Designing an antibody Fv against the ribonuclease P protein

The target is the protein component of ribonuclease P from Gammaproteobacteria, the partner of the catalytic RNA that trims the 5′ ends of precursor tRNAs.

Target sequence: MTEANTETPSSHRFRHPSRIPDKASFGRVFKQANRSRDKMFTILYRDNRSNKARLGLAVSKKNCRKATGRNRLKRIIRESFRDEQGHLSGIDIVVLNQPAATNANNKALFLSLKKHWQHCSDQTPKTAG

Starting Fv: VH: QVQLQESGPGLVKPSETLSLTCTVSGFSSDLGVLHWVRQAPGKGLEWLGVISGDDYIDYNTPFTSRLTISVDTSKNQFSLKLSSVTAADTAVYYCARSDDAGFAHWGQGTLVTVSS VL: EIVLTQSPDFQSVTPKEKVTITCRASQSVSNYLHWYQQKPDQSPKLLIKHANQLASGIPSRFSGSGSGTDFTLTINSLEAEDAATYYCQQTHGDPFTFGQGTKLEIK

Folding the sequences together gives this model.
């Protein structure tokens, strides 16, 4: 039996963003979390009991009426989180959209999210080695 | 730095609606995750509900039909309305702001008495 | 609903002594257990978060321990200002619940 994945085609992608795994964990972030807010997004974040960064999305119809717009925001948030999740370990994060995010260009959205990820990382104590 | 202050009428008649406001002030970028907690005279603490973000609200189950929590971000306020009150609703009402672990900031509390 | 049962309901203690208060949960709350102090006519004050983490500005004579269902608050050298009622709180399950309280009096 061969575990011959050393010659896997170069289309290999390493990561999908880890998700908050269940309703209870998701609810705890909404009910008891730190907040970071700008005109594009509100970020709820808290320590979790794992070594993983985990993402939840709460992209609302109230703040973005069209489904295509909400799907665009979700894609951008997931993409941004995937790039940064390596230094967000141990944090559960829920992203809520603000009305201004709907018509913001991609560069502005990624810049806003990057600042939020840094804030979450800076404000969350890390386990000392 | 973050300060919370409850306000509203201290006396409410049975069957009417109890209405309270919590004003958030101090050095903070936003209102945060906000809770209402009450304490009947001589009794323990009872969690009533939470508002977080623009759209997430949750209520303790016995209050689902009578309790409304809302926020006005332009005034840095959140509000509680409890309808159809009885003497059992007499309590000190607190607003509190949570961080990722506990309720780190509390208002001073306001006593609401339900009496004819 | 997760019931938190504190022990004892009341305790009268001598200054400088060690005080232990327990909180037992009806089911596991992991480490989502917090402790509050409430003095007469005052709002609750957060003492311990996540079972064992001292809250900002709280004296080091306070400590917490435990996980799952059994938790302890310890005051190692009691001071007169520690006369208060102490509450545990869980934020693991819905709804959030508090223990019934432990009233601590100083002799």
């Amino acid at each position: 039996m061969t575990e011959a994945n050393t010659e896997t085609p170069s289309s290999h992608r390493f990561r999908h963003p880890s998700r908050i795994p269940d309703k209870a964990s998701f609810g705890r972030v909404f009910k008891q979390a730190n907040r970071s807010r700008d005109k594009m997004f509100t970020i709820l974040y808290r320590d979790n009991r794992s070594n993983k960064a985990r993402l939840g999305l709460a992209v609302s119809k109230k703040n973005c009426r069209k489904a295509t717009g909400r799907n665009r925001l979700k894609r951008i948030i997931r993409e941004s989180f995937r790039d940064e999740q390596g230094h967000l370990s141990g944090i559960d994060i829920v992203v809520l959209n603000q009305p201004a995010a709907t018509n913001a260009n991609n560069k502005a959205l990624f810049l806003s999210l990057k600042k939020h990820w840094q804030h979450c990382s800076d404000q969350t104590p890390k386990t000392a080695g | 730095q973050v300060q919370l202050q409850e306000s509203g009428p201290g006396l409410v008649k049975p069957s009417e609606t109890l209405s309270l406001t919590c004003t958030v002030s101090g050095f903070s970028s936003d209102l945060g995750v906000l809770h209402w907690v009450r304490q009947a005279p001589g009794k323990g603490l009872e969690w009533l509900g939470v508002i977080s973000g623009d759209d997430y609200i949750d209520y303790n189950t016995p209050f689902t039909s009578r309790l409304t929590i809302s926020v006005d971000t332009s005034k840095n306020q959140f509000s509680l309305k409890l309808s159809s009150v009885t003497a059992a609703d007499t309590a000190v009402y607190y607003c509190a702001r949570s961080d990722d672990a506990g309720f780190a900031h509390w208002g001073q509390g306001t006593l609401v008495t339900v009496s004819s | 609903e997760i019931v938190l049962t504190q022990s004892p309901d009341f305790q009268s203690v001598t200054p400088k002594e060690k005080v232990t208060i327990t909180c037992r949960a009806s089911q596991s709350v992991s480490n989502y257990l917090h402790w509050y102090q409430q003095k007469p006519d005052q709002s609750p004050k957060l003492l311990i978060k996540h079972a064992n983490q001292l809250a900002s500005g709280i004296p080091s004579r306070f400590s917490g321990s435990g996980s799952g269902t059994d938790f302890t608050l310890t005051i190692n050298s009691l001071e007169a200002e520690d006369a208060a009622t102490y509450y545990c709180q869980q934020t693991h399950g819905d709804p959030f619940t508090f223990g019934q309280g432990t009233k601590l009096e100083i002799k």

The site spans helix, strand and loop and is rich in basic side chains. It includes helical F30, K31 and Q32, a strand from N34 to R37, further strand residues R46, D47 and L96, and R49 in a loop. Target residues carry no prefix, while H: and L: mark the binder's heavy and light chains. Numbering is sequential along each chain and follows no antibody scheme. All structures and outcomes here are computed predictions, and real binding may differ.

Each trial modifies the parent, meaning the best design so far, which is initially the starting Fv.

1. L:T91D is predicted to diminish binding. In the parent, this CDR-L3 threonine rests against Q32 and hydrogen-bonds to it. The variant has no reliable pose, so any explanation is an inference from the parent. Aspartate lacks both the hydroxyl donor and the methyl group of threonine, and its charge may be costly to bury beside a neutral glutamine. The parent is kept.

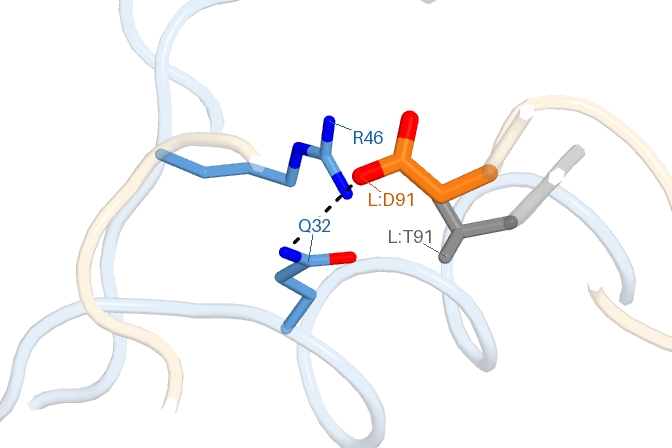
L:T91D near Q32 and R46, with the old side chain in gray, the new one in orange and target residues in blue. Here and below, any dashes link polar atoms that lie close in one sampled model; the text goes by what most predictions agree on, which may be fewer bonds.

2. H:G53R gives a poorer predicted binder. The CDR-H2 glycine only grazes R35 and L96, and the arginine variant cannot be placed with confidence. A long, positive side chain could crowd this spot and be repelled by R35. Glycine stays.

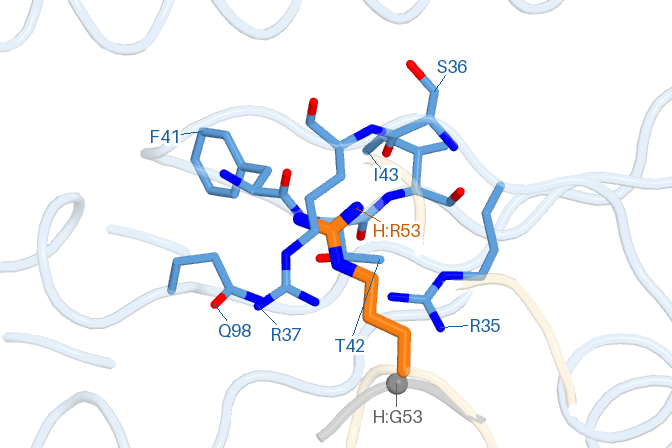
H:G53R laid onto the parent's pose, near R35, S36 and R37.

3. For H:Y56D/H:S98M, the predicted effect is strongly negative. H:Y56 in CDR-H2 lies against F30 and K31, while H:S98 in CDR-H3 touches Q32. The variant's contacts are uncertain. Aspartate would remove a broad aromatic face from the target helix, and methionine may be too large for the serine's place. Either could be responsible, and neither is kept.

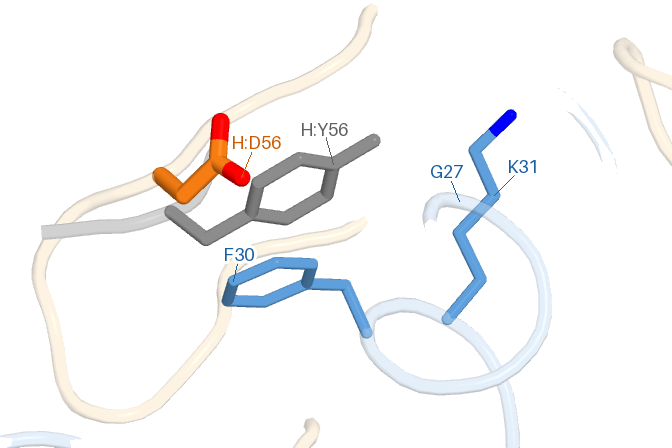
H:Y56D laid onto the parent's pose, beside G27, F30 and K31.

4. With H:Y56W, predicted binding is reduced. The tyrosine's fit against F30 and K31 gives way to a complex with no dependable geometry. Tryptophan is also aromatic, but its larger ring system has a different outline and no hydroxyl, which suggests that aromatic character alone is not enough here. Tyrosine remains.

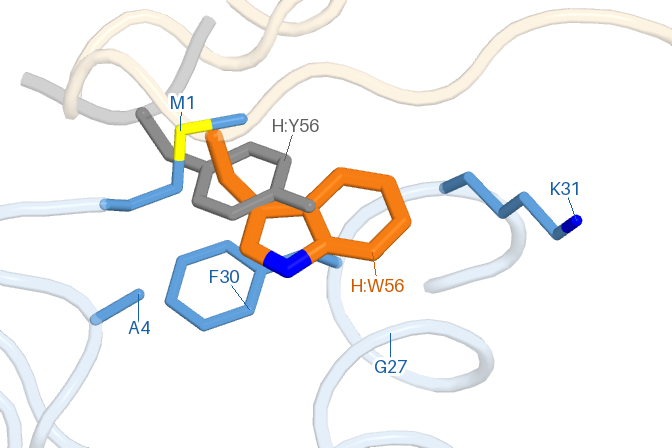
H:Y56W with target residues G27, F30 and K31.

5. H:V33M/H:Y56I is a much poorer predicted binder. In the parent, H:V33 of CDR-H1 sits against K31 and R35, so both substitutions alter the surroundings of K31. No trustworthy pose emerges. Methionine may overfill the valine's space, and branched isoleucine may cover the helix less well than a flat ring, but their effects cannot be separated. Both are dropped.

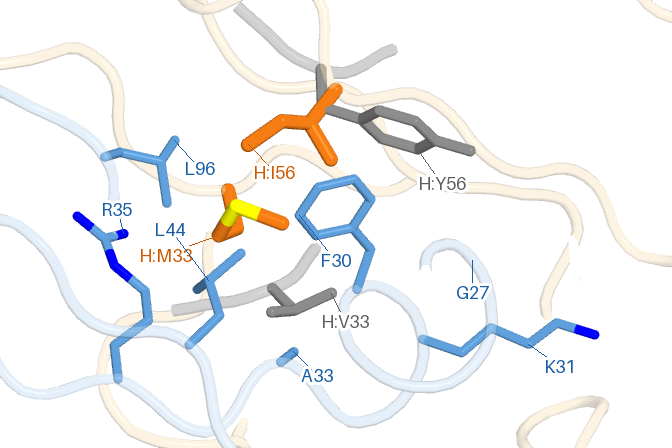
H:V33M/H:Y56I around F30, K31 and R35.

6. H:D100Y leaves predicted binding essentially unchanged. The CDR-H3 aspartate touches N34 and R46 and hydrogen-bonds to N34 through its backbone, but it also puts a negative charge near D47. Tyrosine removes that charge and lies against R46, D47 and P125, while L:F96 gains contact with Q32. The N34 interactions disappear, however, so gains and losses may cancel. The starting Fv is still the parent.

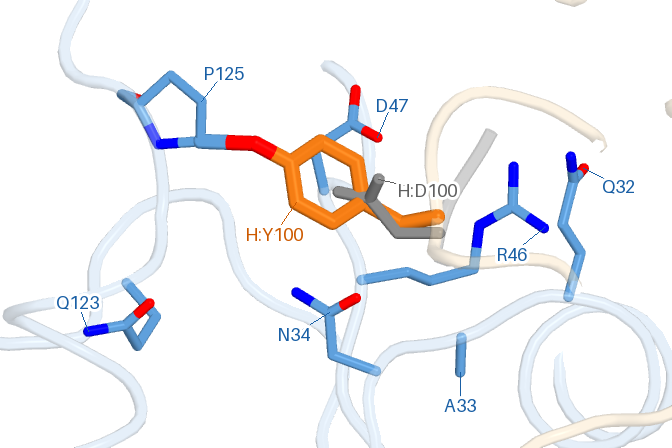
H:D100Y among N34, R46, D47 and P125.

7. H:D100L/L:H92D is predicted to boost binding. Leucine removes the negative charge near D47, keeps the contacts with N34 and R46, and hydrogen-bonds through its backbone to Q32 as well as N34. In CDR-L3, position L:92 exchanges a backbone hydrogen bond to R28 for a salt bridge with R49. Elsewhere, the hydrogen bonds from H:H35 to the K31 backbone and from L:S30 to R49 are lost. Both substitutions plausibly improve the charge match, though neither is tested alone. This variant becomes the parent.

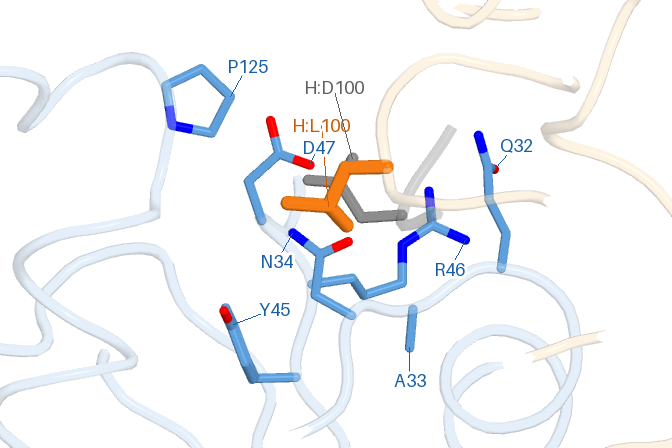
H:D100L beside Q32, N34, R46 and D47.

8. Predicted binding is sharply reduced by H:S52W/H:L100V. In the parent, the small H:S52 of CDR-H2 nestles against F30, and H:L100 reaches N34 and R46. The variant's placement is unresolved. Tryptophan may collide with the helix, while the shorter, β-branched valine may lose reach or disturb the backbone hydrogen bonds of CDR-H3. The cause could be either or both, and the parent stands.

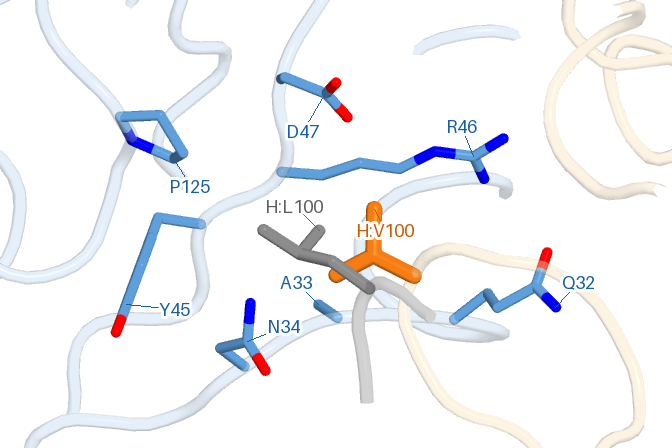
H:L100V with Q32, N34 and R46.

9. L:F96R has a large negative predicted effect. This CDR-L3 phenylalanine lies against K31, and no reliable complex is obtained with arginine in its place. A lysine offers a hydrocarbon stem as well as a charged tip, so a nonpolar ring makes a good neighbor. Arginine probably gives up that packing while bringing like charges together. Phenylalanine is retained.

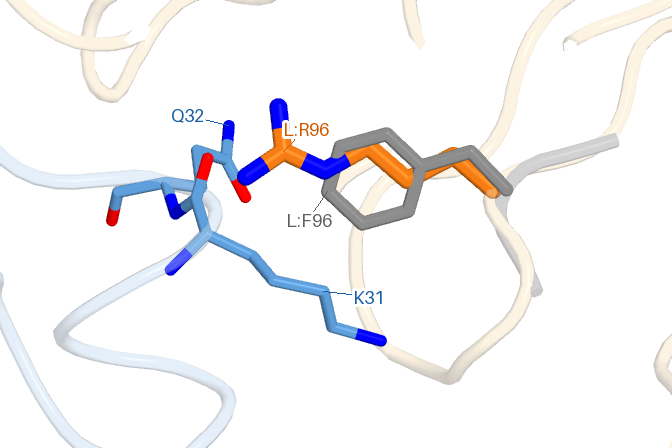
L:F96R laid onto the parent's pose, next to K31 and Q32.

10. H:Y56M is predicted to diminish binding greatly. The tyrosine in this parent covers G27, F30 and K31, whereas methionine's contacts cannot be established. Because G27 has no side chain, it leaves a stretch of helix where a flat ring can lie close. Flexible methionine and bulky tryptophan each fare worse as single substitutions, which points to a preference for tyrosine's particular shape and perhaps its hydroxyl. The parent is unchanged.

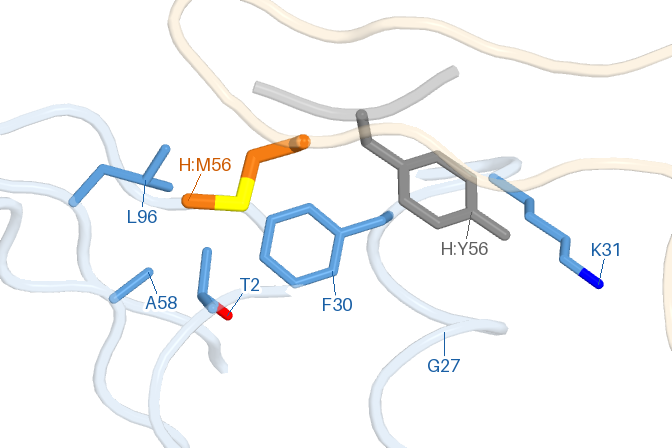
H:Y56M near G27, F30 and K31.

11. The predicted effect of H:G53N is about neutral. Glycine makes no consistent target contact in this parent, and asparagine reaches L96 without evident benefit. Set beside trial 2, this suggests that the position has room for a modest, uncharged side chain, and that arginine's length or charge is the difficulty. The substitution is not carried forward.

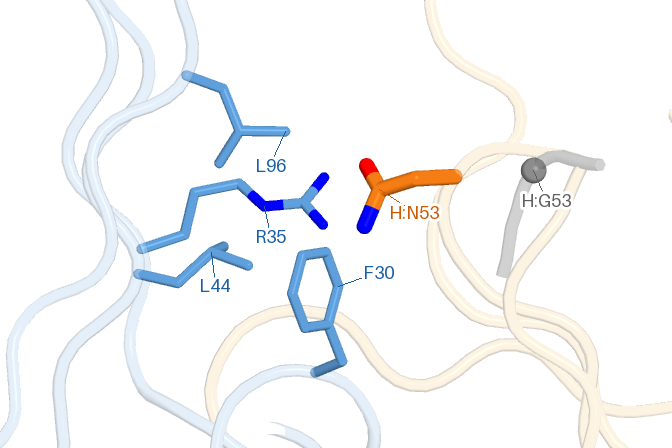
H:G53N near F30, R35, L44 and L96, with the parent laid onto the variant's pose.

12. H:D30Q makes a poorer predicted binder. The CDR-H1 aspartate forms a salt bridge with R35, and the variant yields no well-defined pose. Glutamine can still form hydrogen bonds but carries no charge, so loss of the ion pair is the likely cost. Aspartate stays.

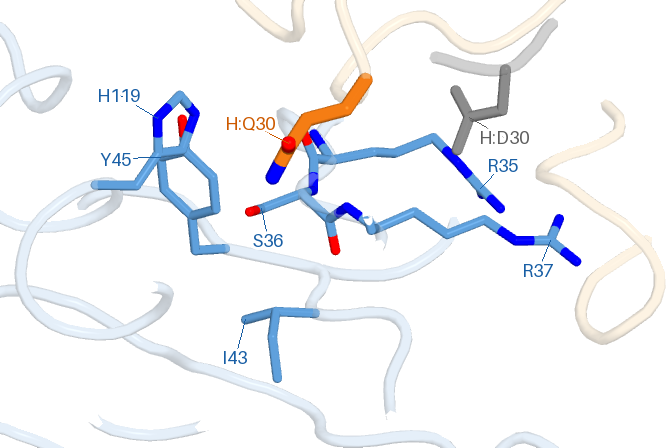
H:D30Q laid onto the parent's pose, near R35, S36 and R37.

13. With H:H35E, predicted binding is greatly reduced. This CDR-H1 histidine only brushes K31 in the parent, and the variant cannot be positioned reliably, so the contacts do not explain the size of the loss. The position usually lies near the junction of the heavy and light domains, where a buried charge could disturb the support for the loops. Histidine is kept.

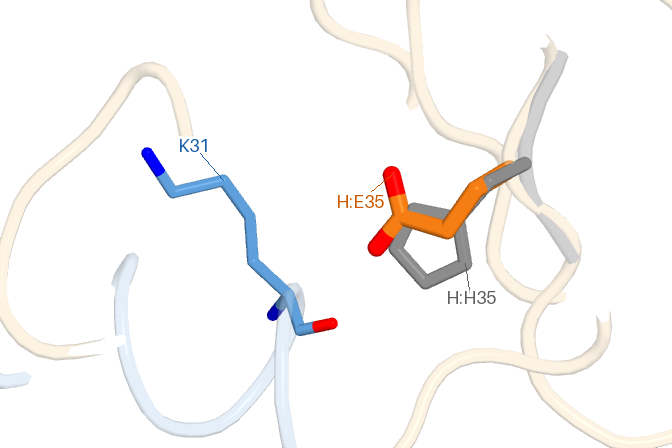
H:H35E laid onto the parent's pose, beside K31.

14. The predicted effect of H:D30G is negative. Glycine removes the side chain that pairs with R35 and may also loosen the loop, although the resulting geometry is uncertain. Glutamine and glycine have little in common except their lack of charge, which strengthens the inference that the carboxylate matters. The parent is retained.

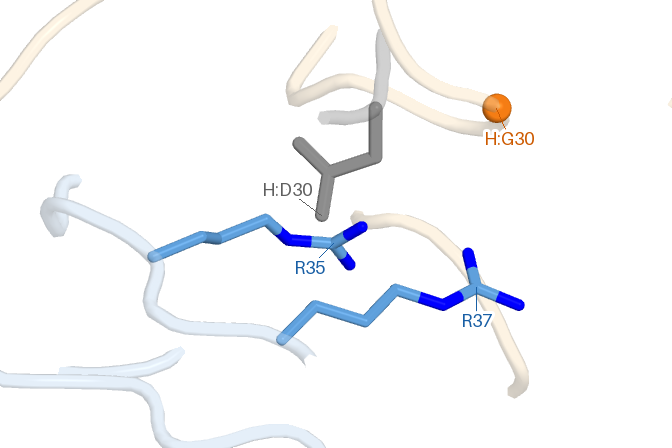
H:D30G with R35 and R37.

15. H:D55E/H:D99E is a better predicted binder. Each substitution keeps the charge and adds a methylene group. In CDR-H2, H:E55 preserves the aspartate's contact with L96 and adds a salt bridge with R35. In CDR-H3, position H:99 only skims Q32, A33 and N34, both before and after. Elsewhere, H:H35 regains its hydrogen bond to the K31 backbone, H:S98 meets Q32 and H:L100 meets Y45, while hydrogen bonds from the H:L100 backbone to Q32 and from L:Y32 to D47 are lost. Longer reach toward R35 is a plausible explanation, but the trial does not isolate it. Both substitutions pass into the new parent.

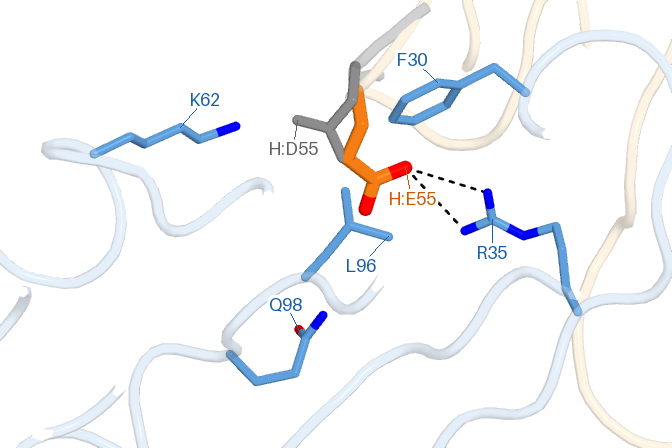
H:D55E among F30, R35, K62 and L96.

16. H:G102A is predicted to boost binding greatly. The CDR-H3 glycine has a backbone hydrogen bond to Q32, whereas alanine makes no persistent target contact, so its own contacts do not account for the gain. The neighboring H:A101 now forms a main-chain hydrogen bond with the Q32 backbone, and H:S29 settles against R37 and hydrogen-bonds to its backbone. The H:H35 bond to K31 is lost, as are the contacts of H:S98 with Q32 and H:L100 with Y45. Alanine allows fewer backbone conformations than glycine and may steady the loop in a shape that seats the Fv better. The substitution is kept.

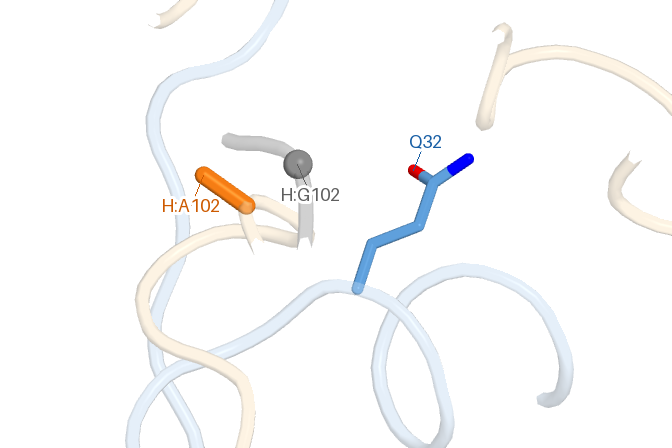
H:G102A near Q32.

The best design overall is the variant from trial 16, which carries H:D55E/H:D99E/H:D100L/H:G102A/L:H92D. It is a far better predicted binder than the starting Fv, and its interface is modelled with confidence.

Final Fv: VH: QVQLQESGPGLVKPSETLSLTCTVSGFSSDLGVLHWVRQAPGKGLEWLGVISGDEYIDYNTPFTSRLTISVDTSKNQFSLKLSSVTAADTAVYYCARSELAAFAHWGQGTLVTVSS VL: EIVLTQSPDFQSVTPKEKVTITCRASQSVSNYLHWYQQKPDQSPKLLIKHANQLASGIPSRFSGSGSGTDFTLTINSLEAEDAATYYCQQTDGDPFTFGQGTKLEIK

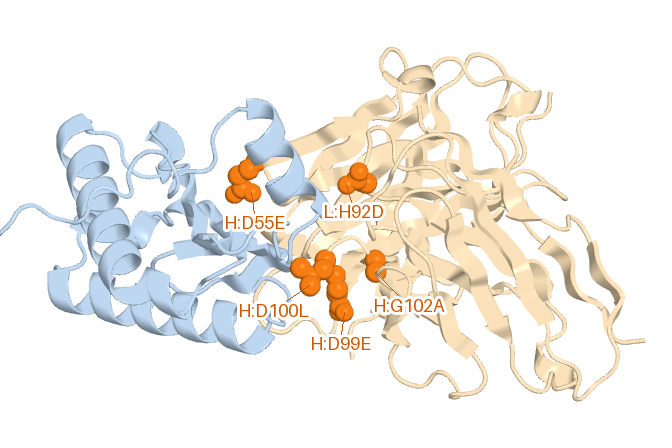
The whole final complex, with the target in pale blue, the binder in pale orange and side chains that differ from the start as orange spheres.

Against this target, the predictions favor acidic side chains placed within reach of particular basic residues. H:D30 pairs with R35 and R37, H:E55 with R35, H:D54 with K62, and L:D92 with R49, while H:D58 and L:D94 meet the charge of K31. They also favor close packing around the helix, with tyrosine at H:56 across G27, F30 and K31, and with L:F96, H:V33 and H:V50 against K31. The small hydroxyl residues H:S52 and L:T91 sit beside F30 and Q32, respectively.

In CDR-H3, the favored design has uncharged leucine at H:100 against N34 and R46, backbone hydrogen bonds to Q32 and N34, and alanine at H:102. Of the substitutions carried forward, only that alanine is tested alone, and the others are supported as pairs.

The predictions argue against arginine at H:53 or L:96, against removing the charge at H:30, and against replacing H:Y56 even with another hydrophobic residue. Extra bulk at H:33, H:52 and H:98 is suspect, though it is tried only in combination. Acids are disfavored at H:35 and L:91, so even on this basic surface, negative charge is expected to help only at suitable positions.